The target was a CARD domain-containing protein from Patella caerulea: MAQNRMSQSDYERIRTNYLYLIENLQAKNITGHLFQYGVIDHDDLEEINLREENKGRKAGVEILITKLRWCAGDSFNLFIKSLEEKGYHEVAQILKVSQYCLNIGYY

The starting binder was an antibody Fv: VH: EVQLVESGGGLVQPGGSLRLSCAASGYTISLFSMNWVRQAPGKGLEWVGDITPLSDITNYNQNFKDRFTISRDKSKNTAYLQMNSLRAEDTAVYYCARKTVDDEDDILRWYWGQGTLVTVSS VL: DIQMTQSPSSLSASVGDRVTITCRASESIEDIPLAEINWFQQKPGKAPKLLIYSEEFLASGVPSRFSGSGSGTDFTLTISSLQPEDFATYYCHQDGVGLKAFGQGTKVEIK

In silico complex, binder last:
């Protein structure tokens, strides 16, 4: 049975930080990297960038995060890498810290 | 093991204030979201509000408009629900709850405290 | 704010019966950022226990007689063969970004 979605664990890290991402991310700054890494396809890239252009930055982030749910494989790590390469170091660190703490279960 | 323990409930007069605490163990409270949920006697569950990880963005059920404030203290690994201008209809058991997903099995879980009773009565 | 309405408010059934509880959202969850539907079981004097998350997935340790389904505005919890330990109140729960909501609950009584 084909599974074309991000793991529940990885997506939940994104969902729990959604409001932070909405305030601190401009989706069109990273869609090129996500496309090049194969996280999103060209139609996704166009839809995200057009949504941002037509309905604003926060709407662009919203559609990006919604699409990430359906991105399987190494997509979460490639999303983190894209954030880092585009200078979103604090954003990337917040998502990585949440991942690390869940994996070990202790402080 | 993850544990959540609510405290600070009790009897309070209408118009009074009360601060509930949710002490967390087994994880760092500021790295995960925390929900407050209440249940009036014989009634259903009602979401009160939550606080997001790290950035501490708070969201509230509009029914509690400007009377309730959620916060947390990293040094005590504790979340708080500050309740002001209390009314008789605020009488309920108050729970804190945390949603998480374990990487090992990718299964979503909700951890709940035992609840703390708040009674608003003359 | 989204409202979640459960039906029925209560029911009585015999052991072995198939039980269906419905939950209707006041607007499509597809229109609410990152919204998902969960189901909780609560027994008297205890905190709620997660049964179903993200509309259809069984929570840890939940028997396979429980199932969830639905999309848009209409969601269903089914117990395929009711057992004595299933006496409880059941809540649907919309878990989205920002605002969250519980249904009013459905009390299941065993005859």
């Amino acid at each position: 049975m084909a599974q074309n979605r991000m793991s529940q664990s990885d997506y939940e890290r994104i969902r729990t930080n959604y409001l932070y991402l909405i305030e601190n991310l401009q989706a069109k700054n990273i869609t090129g990297h996500l496309f090049q890494y194969g996280v999103i396809d060209h139609d996704d890239l166009e839809e995200i960038n057009l949504r941002e252009e037509n309905k604003g930055r926060k709407a662009g982030v919203e559609i990006l995060i919604t699409k990430l749910r359906w991105c399987a494989g190494d997509s979460f790590n490639l999303f983190i890498k894209s954030l880092e390469e585009k200078g979103y170091h604090e954003v990337a660190q917040i998502l990585k810290v949440s991942q690390y703490c869940l994996n070990i279960g202790y402080y | 093991e993850v544990q959540l323990v609510e405290s600070g409930g009790g009897l309070v007069q209408p118009g009074g204030s009360l601060r509930l605490s949710c002490a967390a163990s087994g994880y760092t409270i500021s790295l995960f979201s925390m929900n407050w949920v209440r249940q009036a006697p014989g009634k259903g569950l009602e979401w009160v509000g939550d606080i997001t990880p790290l950035s501490d963005i708070t969201n509230y059920n509009q029914n509690f408009k400007d009377r309730f404030t959620i916060s947390r203290d990293k040094s005590k690994n504790t979340a708080y629900l500050q309740m002001n201008s209390l009314r008789a209809e605020d009488t309920a058991v108050y729970y804190c709850a945390r949603k998480t997903v374990d990487d090992e099995d990718d299964i979503l879980r909700w951890y709940w405290g035992q609840g703390t009773l708040v009674t608003v009565s003359s | 704010d989204i409202q979640m309405t459960q039906s029925p408010s209560s029911l009585s059934a015999s052991v072995g019966d198939r039980v269906t509880i419905t939950c209707r959202a006041s607007e499509s969850i597809e229109d609410i950022p990152l919204a998902e539907i969960n189901w909780f079981q609560q027994k008297p004097g205890k905190a709620p226990k997660l049964l179903i998350y993200s509309e259809e997935f069984l929570a840890s340790g939940v028997p396979s007689r429980f199932s969830g389904s639905g999309s848009g505005t209409d969601f269903t919890l089914t117990i395929s063969s009711l057992q004595p330990e299933d006496f409880a109140t059941y809540y649907c729960h919309q878990d989205g970004v920002g605002l969250k909501a519980f249904g009013q609950g459905t009390k299941v009584e065993i005859k």

The site lay mainly on the target's helical stretch from Gln8 to Tyr20, with nearby Ile65, Arg69 and the segment from Ile94 to Cys101. It mixed charged side chains (Glu12, Arg13, Arg15) with hydrophobic ones (Tyr18, Leu19, Tyr20). Antibody residues are numbered sequentially along each chain.

All structures and binding effects here were model predictions, and experiments might show otherwise. Each mutant was built on and compared with the template, the best design so far.

## Mutant 1

Three heavy-chain replacements came together: isoleucine 57 to lysine, asparagine 59 to threonine and valine 101 to leucine. Ile57 had packed on target Leu19, which Asn59 grazed, while Val101 lay against target Gln8, Ser9 and Glu12.

Predicted binding went down sharply, and the template stayed. No reliable pose emerged. A charge beside Leu19 or extra bulk against the helix could have been responsible, but the effects were inseparable.

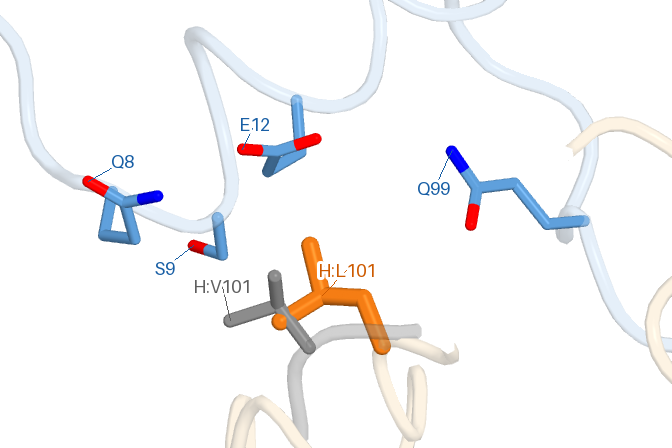
Heavy-chain valine 101 to leucine, with the old side chain gray, the new one orange, and target Gln8, Ser9, Glu12 and Gln99 blue. In every panel, a dashed line is a polar contact in that particular model; the text goes by what most predictions agree on, which may be fewer bonds.

## Mutant 2

The heavy-chain replacements were leucine 31 to valine, aspartate 103 to glycine and aspartate 106 to asparagine. Leu31 had touched target Val97 and Cys101. Asp103 had salt-bridged target Arg13 and hydrogen-bonded to Ser9 and Asn103, while Asp106 bonded to the target backbone at Gln8 and Ser9.

Set against the template, this mutant was far inferior in predicted binding and was dropped. Its placement was uncertain. Removing two carboxylates that made polar contacts was a plausible cause, though neither loss was tested alone.

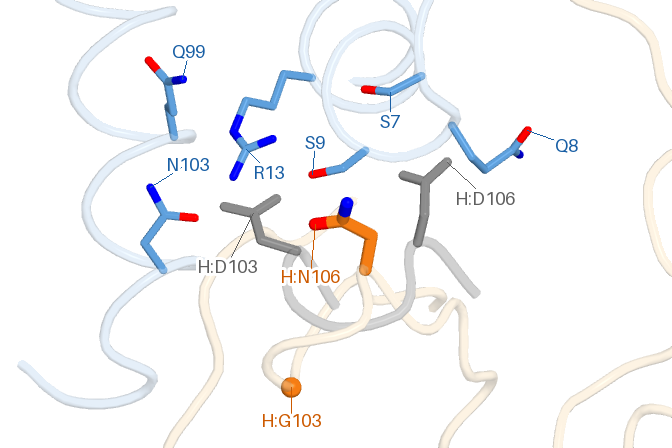
Heavy-chain aspartate 106 to asparagine and aspartate 103 to glycine, overlaid on the template's pose near target Gln8, Ser9 and Arg13.

## Mutant 3

This mutant took heavy-chain tyrosine 27 to arginine, heavy-chain valine 101 to tyrosine and light-chain phenylalanine 57 to tyrosine. Tyr27 had no consistent contact, Val101 sat against the target helix, and Phe57 rested on target Arg5.

When these replacements were modeled, the complex was destabilized, so none was kept. There was no dependable pose to inspect. As in the first mutant, heavy-chain position 101 had grown, which suggested limited room without proving it.

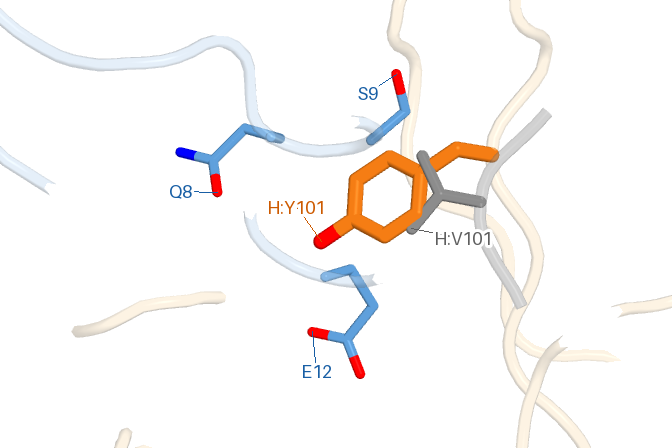
Heavy-chain valine 101 to tyrosine beside target Gln8, Ser9 and Glu12.

## Mutant 4

Heavy-chain threonine 28, in CDR-H1 and without a lasting target contact, went to isoleucine.

The sequence was predicted to bind with about unchanged tightness, and the template was retained. Ile28 only brushed target Cys101, probably burying too little surface to matter.

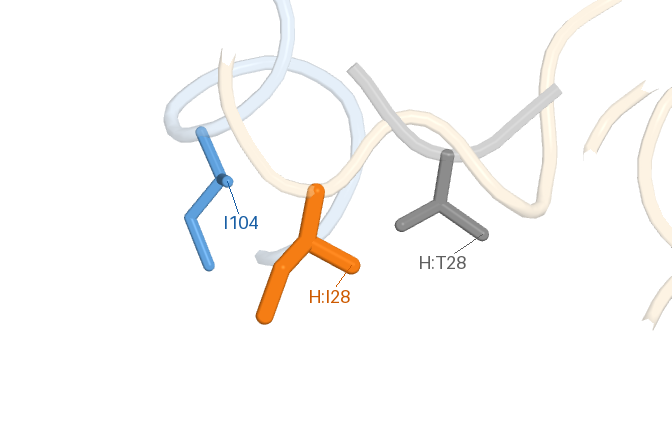
Heavy-chain threonine 28 to isoleucine near target Ile104, with the old binder overlaid on the new pose.

## Mutant 5

Heavy-chain glycine 26 to alanine accompanied light-chain leucine 34 to isoleucine. Gly26 had skimmed target Gly105. Leu34 had packed on target Arg15, Tyr18 and Ile65, with its backbone hydrogen-bonded to Arg15.

In the model, the mutant looked like neither a better nor a worse binder, and it was not adopted. Ala26 grazed target Tyr107, and Ile34 reproduced the leucine's contacts. That patch apparently accepted either aliphatic shape.

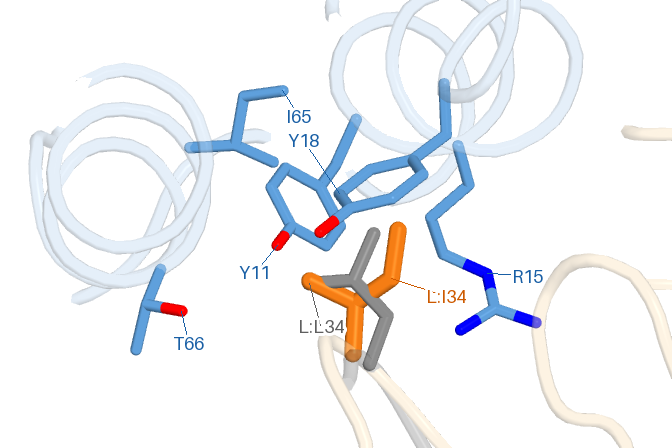
Light-chain leucine 34 to isoleucine among target Tyr11, Arg15, Tyr18 and Ile65.

## Mutant 6

Heavy-chain aspartate 103, in CDR-H3, went to glutamate. It had formed a salt bridge with target Arg13 and hydrogen bonds with target Ser9 and Asn103.

Predicted binding went up, and this mutant became the template. Glu103 gave up those hydrogen bonds but kept the salt bridge and packed on target Cys101. Elsewhere, heavy-chain Leu31 left Cys101 and gained a backbone hydrogen bond with target Gln99, on which heavy-chain Phe32 now packed. Light-chain Glu36 added a salt bridge to target Arg15. The longer side chain may have held Arg13 while letting neighboring loops settle.

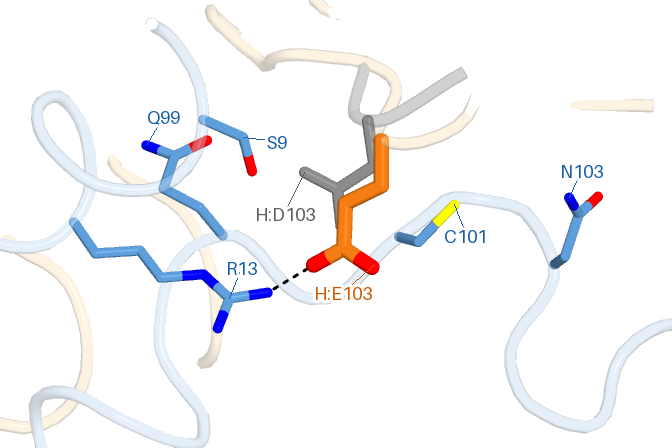
Heavy-chain aspartate 103 to glutamate with target Ser9, Arg13, Cys101 and Asn103.

## Mutant 7

Heavy-chain threonine 52, in slight contact with target Thr16, went to asparagine.

Against the template, its computed binding was inferior, and threonine stayed. Asn52 hydrogen-bonded to the Thr16 backbone. However, heavy-chain Pro53 lost its packing on Thr16, Leu54 came off target Ile94, and Leu31 lost its bond to target Gln99. The new bond seemed to cost more in surrounding fit than it supplied.

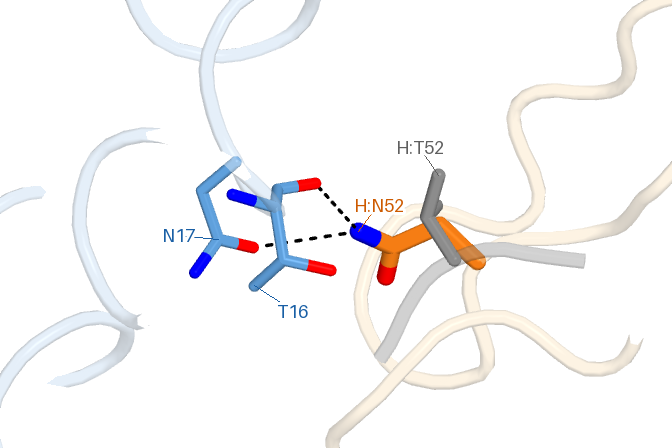
Heavy-chain threonine 52 to asparagine beside target Thr16 and Asn17.

## Mutant 8

The replacements were heavy-chain leucine 31 to tyrosine, heavy-chain serine 33 to asparagine and light-chain phenylalanine 57 to lysine. Leu31 had packed on target Val97 and bonded to the Gln99 backbone. Ser33 had grazed Gln99, and Phe57 had leaned on target Arg5.

When these were modeled, the complex was stabilized, and all three entered the template. Tyr31 kept the leucine's contacts and added target Tyr100, while Asn33 lightly touched target Thr16. Lys57 hydrogen-bonded to target Gln8 but sat near the like-charged Arg5. Broader aromatic packing or the new bond could have helped, though neither was isolated.

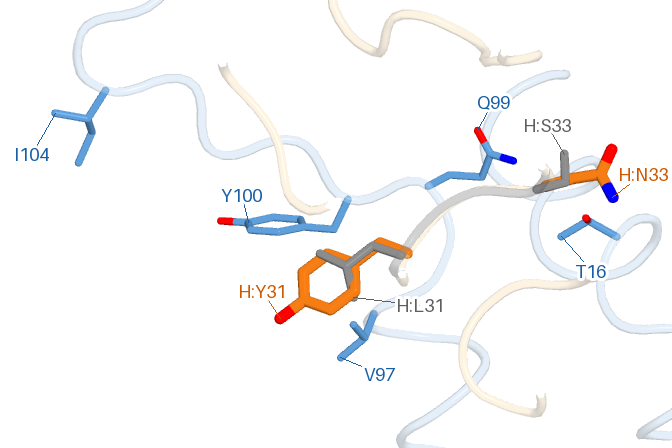
Heavy-chain leucine 31 to tyrosine and serine 33 to asparagine, with target Thr16, Val97, Gln99 and Tyr100.

## Mutant 9

Heavy-chain threonine 52 went to asparagine on the updated template, where it still grazed target Thr16.

The sequence was predicted to bind more loosely and was set aside. Asn52 again bonded to the Thr16 backbone, and the pose shifted. Heavy-chain Tyr31 traded target Val97, Gln99 and Tyr100 for Arg13 and Ser98. On both templates, satisfying the asparagine apparently pulled CDR-H1 out of register.

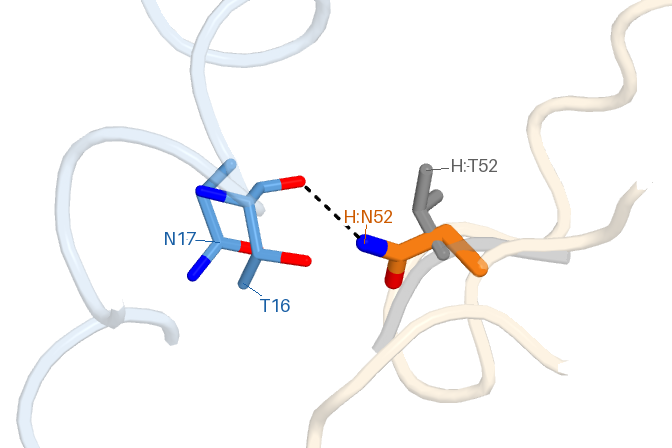
Heavy-chain threonine 52 to asparagine on the Tyr31 template, near target Thr16 and Asn17.

## Mutant 10

Heavy-chain proline 53, packed on target Thr16 and Ser98, went to leucine.

The mutant looked like a much worse binder in the model, so proline stayed. Leu53 found no stable contact, the binder shifted, and heavy-chain Tyr31 lost target Gln99 and Tyr100. Proline's compact ring and constrained backbone probably helped CDR-H2 fit here.

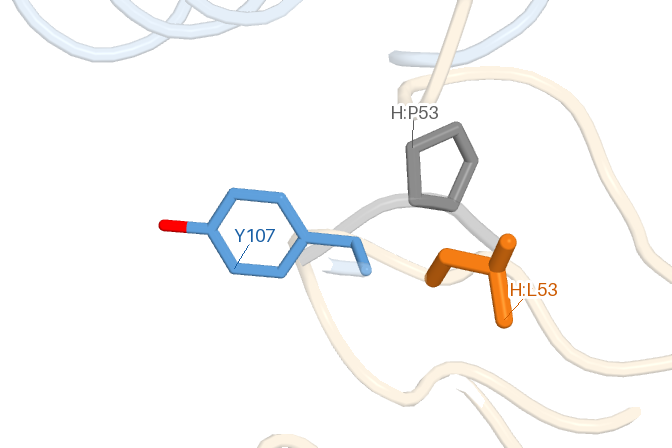
Heavy-chain proline 53 to leucine, with target Tyr107 and the old binder overlaid on the new pose.

## Mutant 11

Heavy-chain aspartate 106 to threonine was paired with light-chain serine 54 to threonine. Asp106 had packed on target Ser7 and Gln8 and bonded to the Gln8 and Ser9 backbone. Ser54 had only brushed Gln8.

Predicted binding went down steeply, leaving the template unchanged. No trustworthy pose was found. Aspartate suits the exposed backbone amides at the start of a helix, and both mutants lacking Asp106 fared badly, although each carried other replacements.

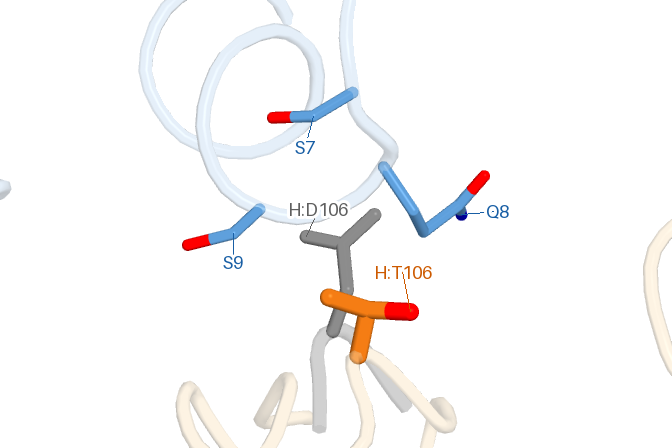
Heavy-chain aspartate 106 to threonine beside target Ser7, Gln8 and Ser9.

## Mutant 12

Heavy-chain isoleucine 57, which lay on target Leu19 and Tyr20, went to arginine.

Compared with the template, its predicted binding was inferior, and it was not kept. Arg57 still touched Leu19 but lost Tyr20. A flexible, charged side chain likely covered this hydrophobic patch less well, consistent with the earlier mutant containing lysine here.

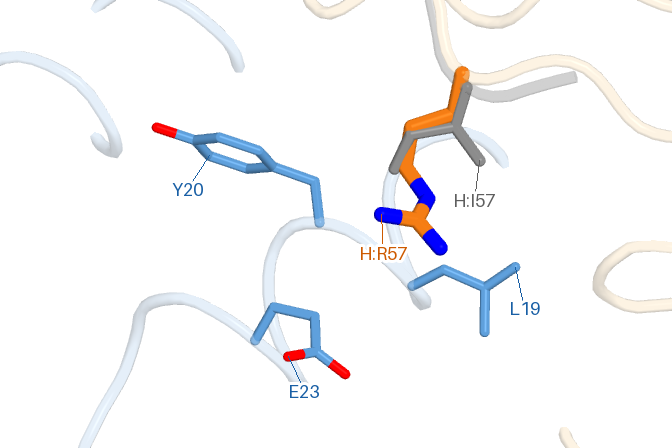
Heavy-chain isoleucine 57 to arginine near target Leu19, Tyr20 and Glu23.

## Mutant 13

Heavy-chain leucine 108 and light-chain valine 97 both went to alanine. Leu108 had skimmed target Gln8, and Val97 had packed on target Tyr18 and Leu19.

The modeled complex was stabilized, and this mutant became the template. Ala108 made no consistent contact, and Ala97 retained only Tyr18. Yet heavy-chain Val101 gained a backbone hydrogen bond to target Gln99, heavy-chain Asp106 added a bond to target Ser9, and light-chain Lys57 packed on Gln8. Trimming one or both side chains may have allowed closer seating.

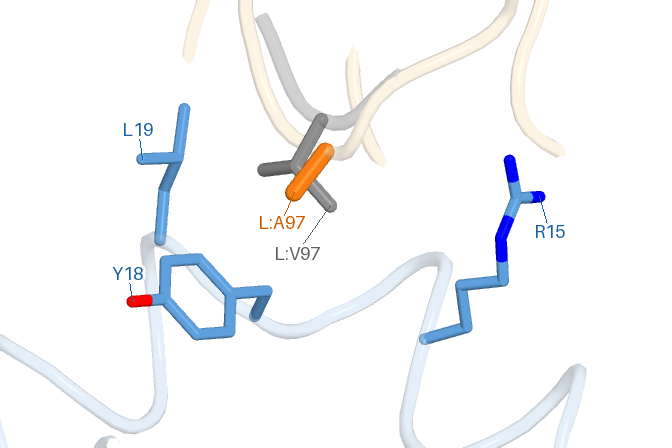
Light-chain valine 97 to alanine with target Arg15, Tyr18 and Leu19.

## Mutant 14

The light-chain replacements were leucine 34 to phenylalanine and aspartate 95 to asparagine. Leu34 had packed on target Tyr11, Arg15, Tyr18 and Ile65. Both residues had hydrogen-bonded to Arg15 through their backbones, and Asp95 also salt-bridged it.

The sequence bound more loosely in the prediction and was discarded. Phe34 added target Ile14, but Asn95 lacked the salt bridge, and the bonds just gained by heavy-chain Val101 and Asp106 disappeared. The lost charge, the bulkier ring or both could have been responsible.

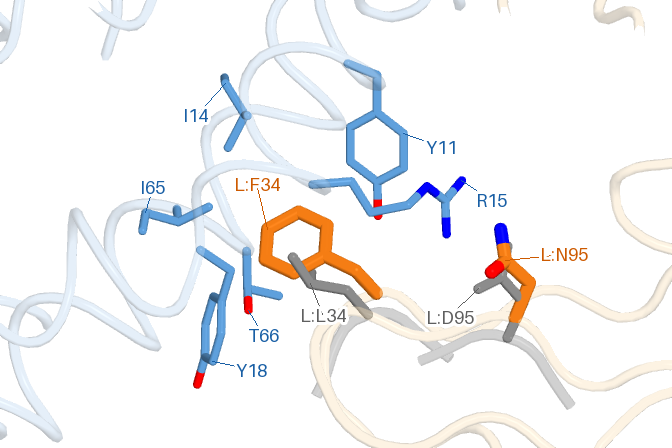
Light-chain leucine 34 to phenylalanine and aspartate 95 to asparagine, around target Tyr11, Ile14, Arg15 and Tyr18.

## Mutant 15

Heavy-chain proline 53, still against target Thr16 and Ser98, went to isoleucine.

The mutant looked like a far worse binder in the model, and the template stood. Like leucine, Ile53 held no steady contact and the pose moved. Heavy-chain Tyr31, Phe32 and Val101 all lost interactions with target Gln99. Hydrophobicity alone seemed unable to substitute for proline's shape.

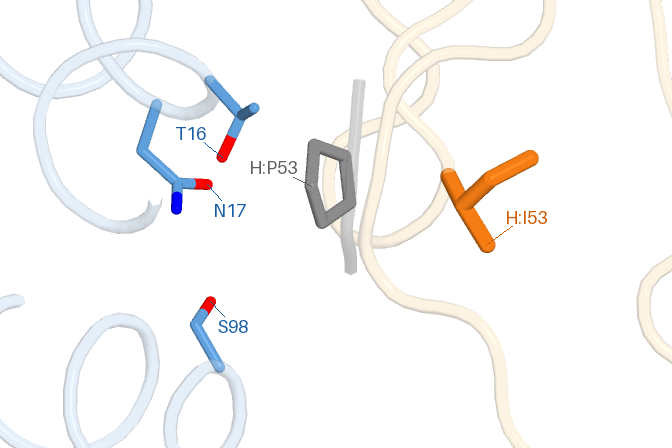
Heavy-chain proline 53 to isoleucine near target Thr16, Asn17 and Ser98.

## The final design and the target's preferences

The best design was mutant 13: VH: EVQLVESGGGLVQPGGSLRLSCAASGYTISYFNMNWVRQAPGKGLEWVGDITPLSDITNYNQNFKDRFTISRDKSKNTAYLQMNSLRAEDTAVYYCARKTVDEEDDIARWYWGQGTLVTVSS VL: DIQMTQSPSSLSASVGDRVTITCRASESIEDIPLAEINWFQQKPGKAPKLLIYSEEKLASGVPSRFSGSGSGTDFTLTISSLQPEDFATYYCHQDGAGLKAFGQGTKVEIK

It carried new heavy-chain residues Tyr31, Asn33, Glu103 and Ala108, and light-chain Lys57 and Ala97. Its predicted binding was far better than the starting design's, with moderate confidence in the interface.

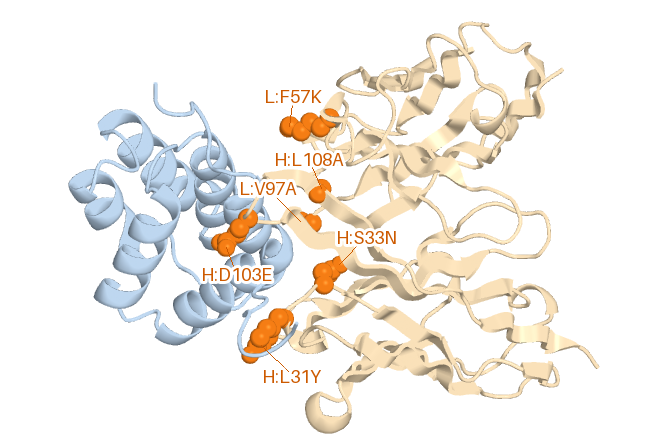
The final complex, with the target pale blue, the binder pale orange and side chains differing from the start as orange spheres.

The predictions favored acidic partners for the target's arginines: glutamate over aspartate at heavy-chain 103 for Arg13, light-chain Glu36 and Asp95 for Arg15, and Glu36 also for Arg69. Heavy-chain Lys99 paired with target Glu12, and heavy-chain Asp106 held the start of the helix. Of these, only position 103 was varied alone.

For packing, they favored heavy-chain Pro53 against target Thr16 and Ser98, heavy-chain Ile57 over Leu19 and Tyr20, and leucine or isoleucine at light-chain 34 beside Tyr18 and Ile65. Heavy-chain Tyr31, compact heavy-chain Val101 and the two alanines were supported only by combined replacements.

The predictions argued against leucine or isoleucine at heavy-chain 53, asparagine at 52 and arginine at 57, and less directly against enlarging heavy-chain 101 or removing the interface carboxylates. A new local contact tended not to pay when it came at the expense of the hydrogen bonds to target Gln99.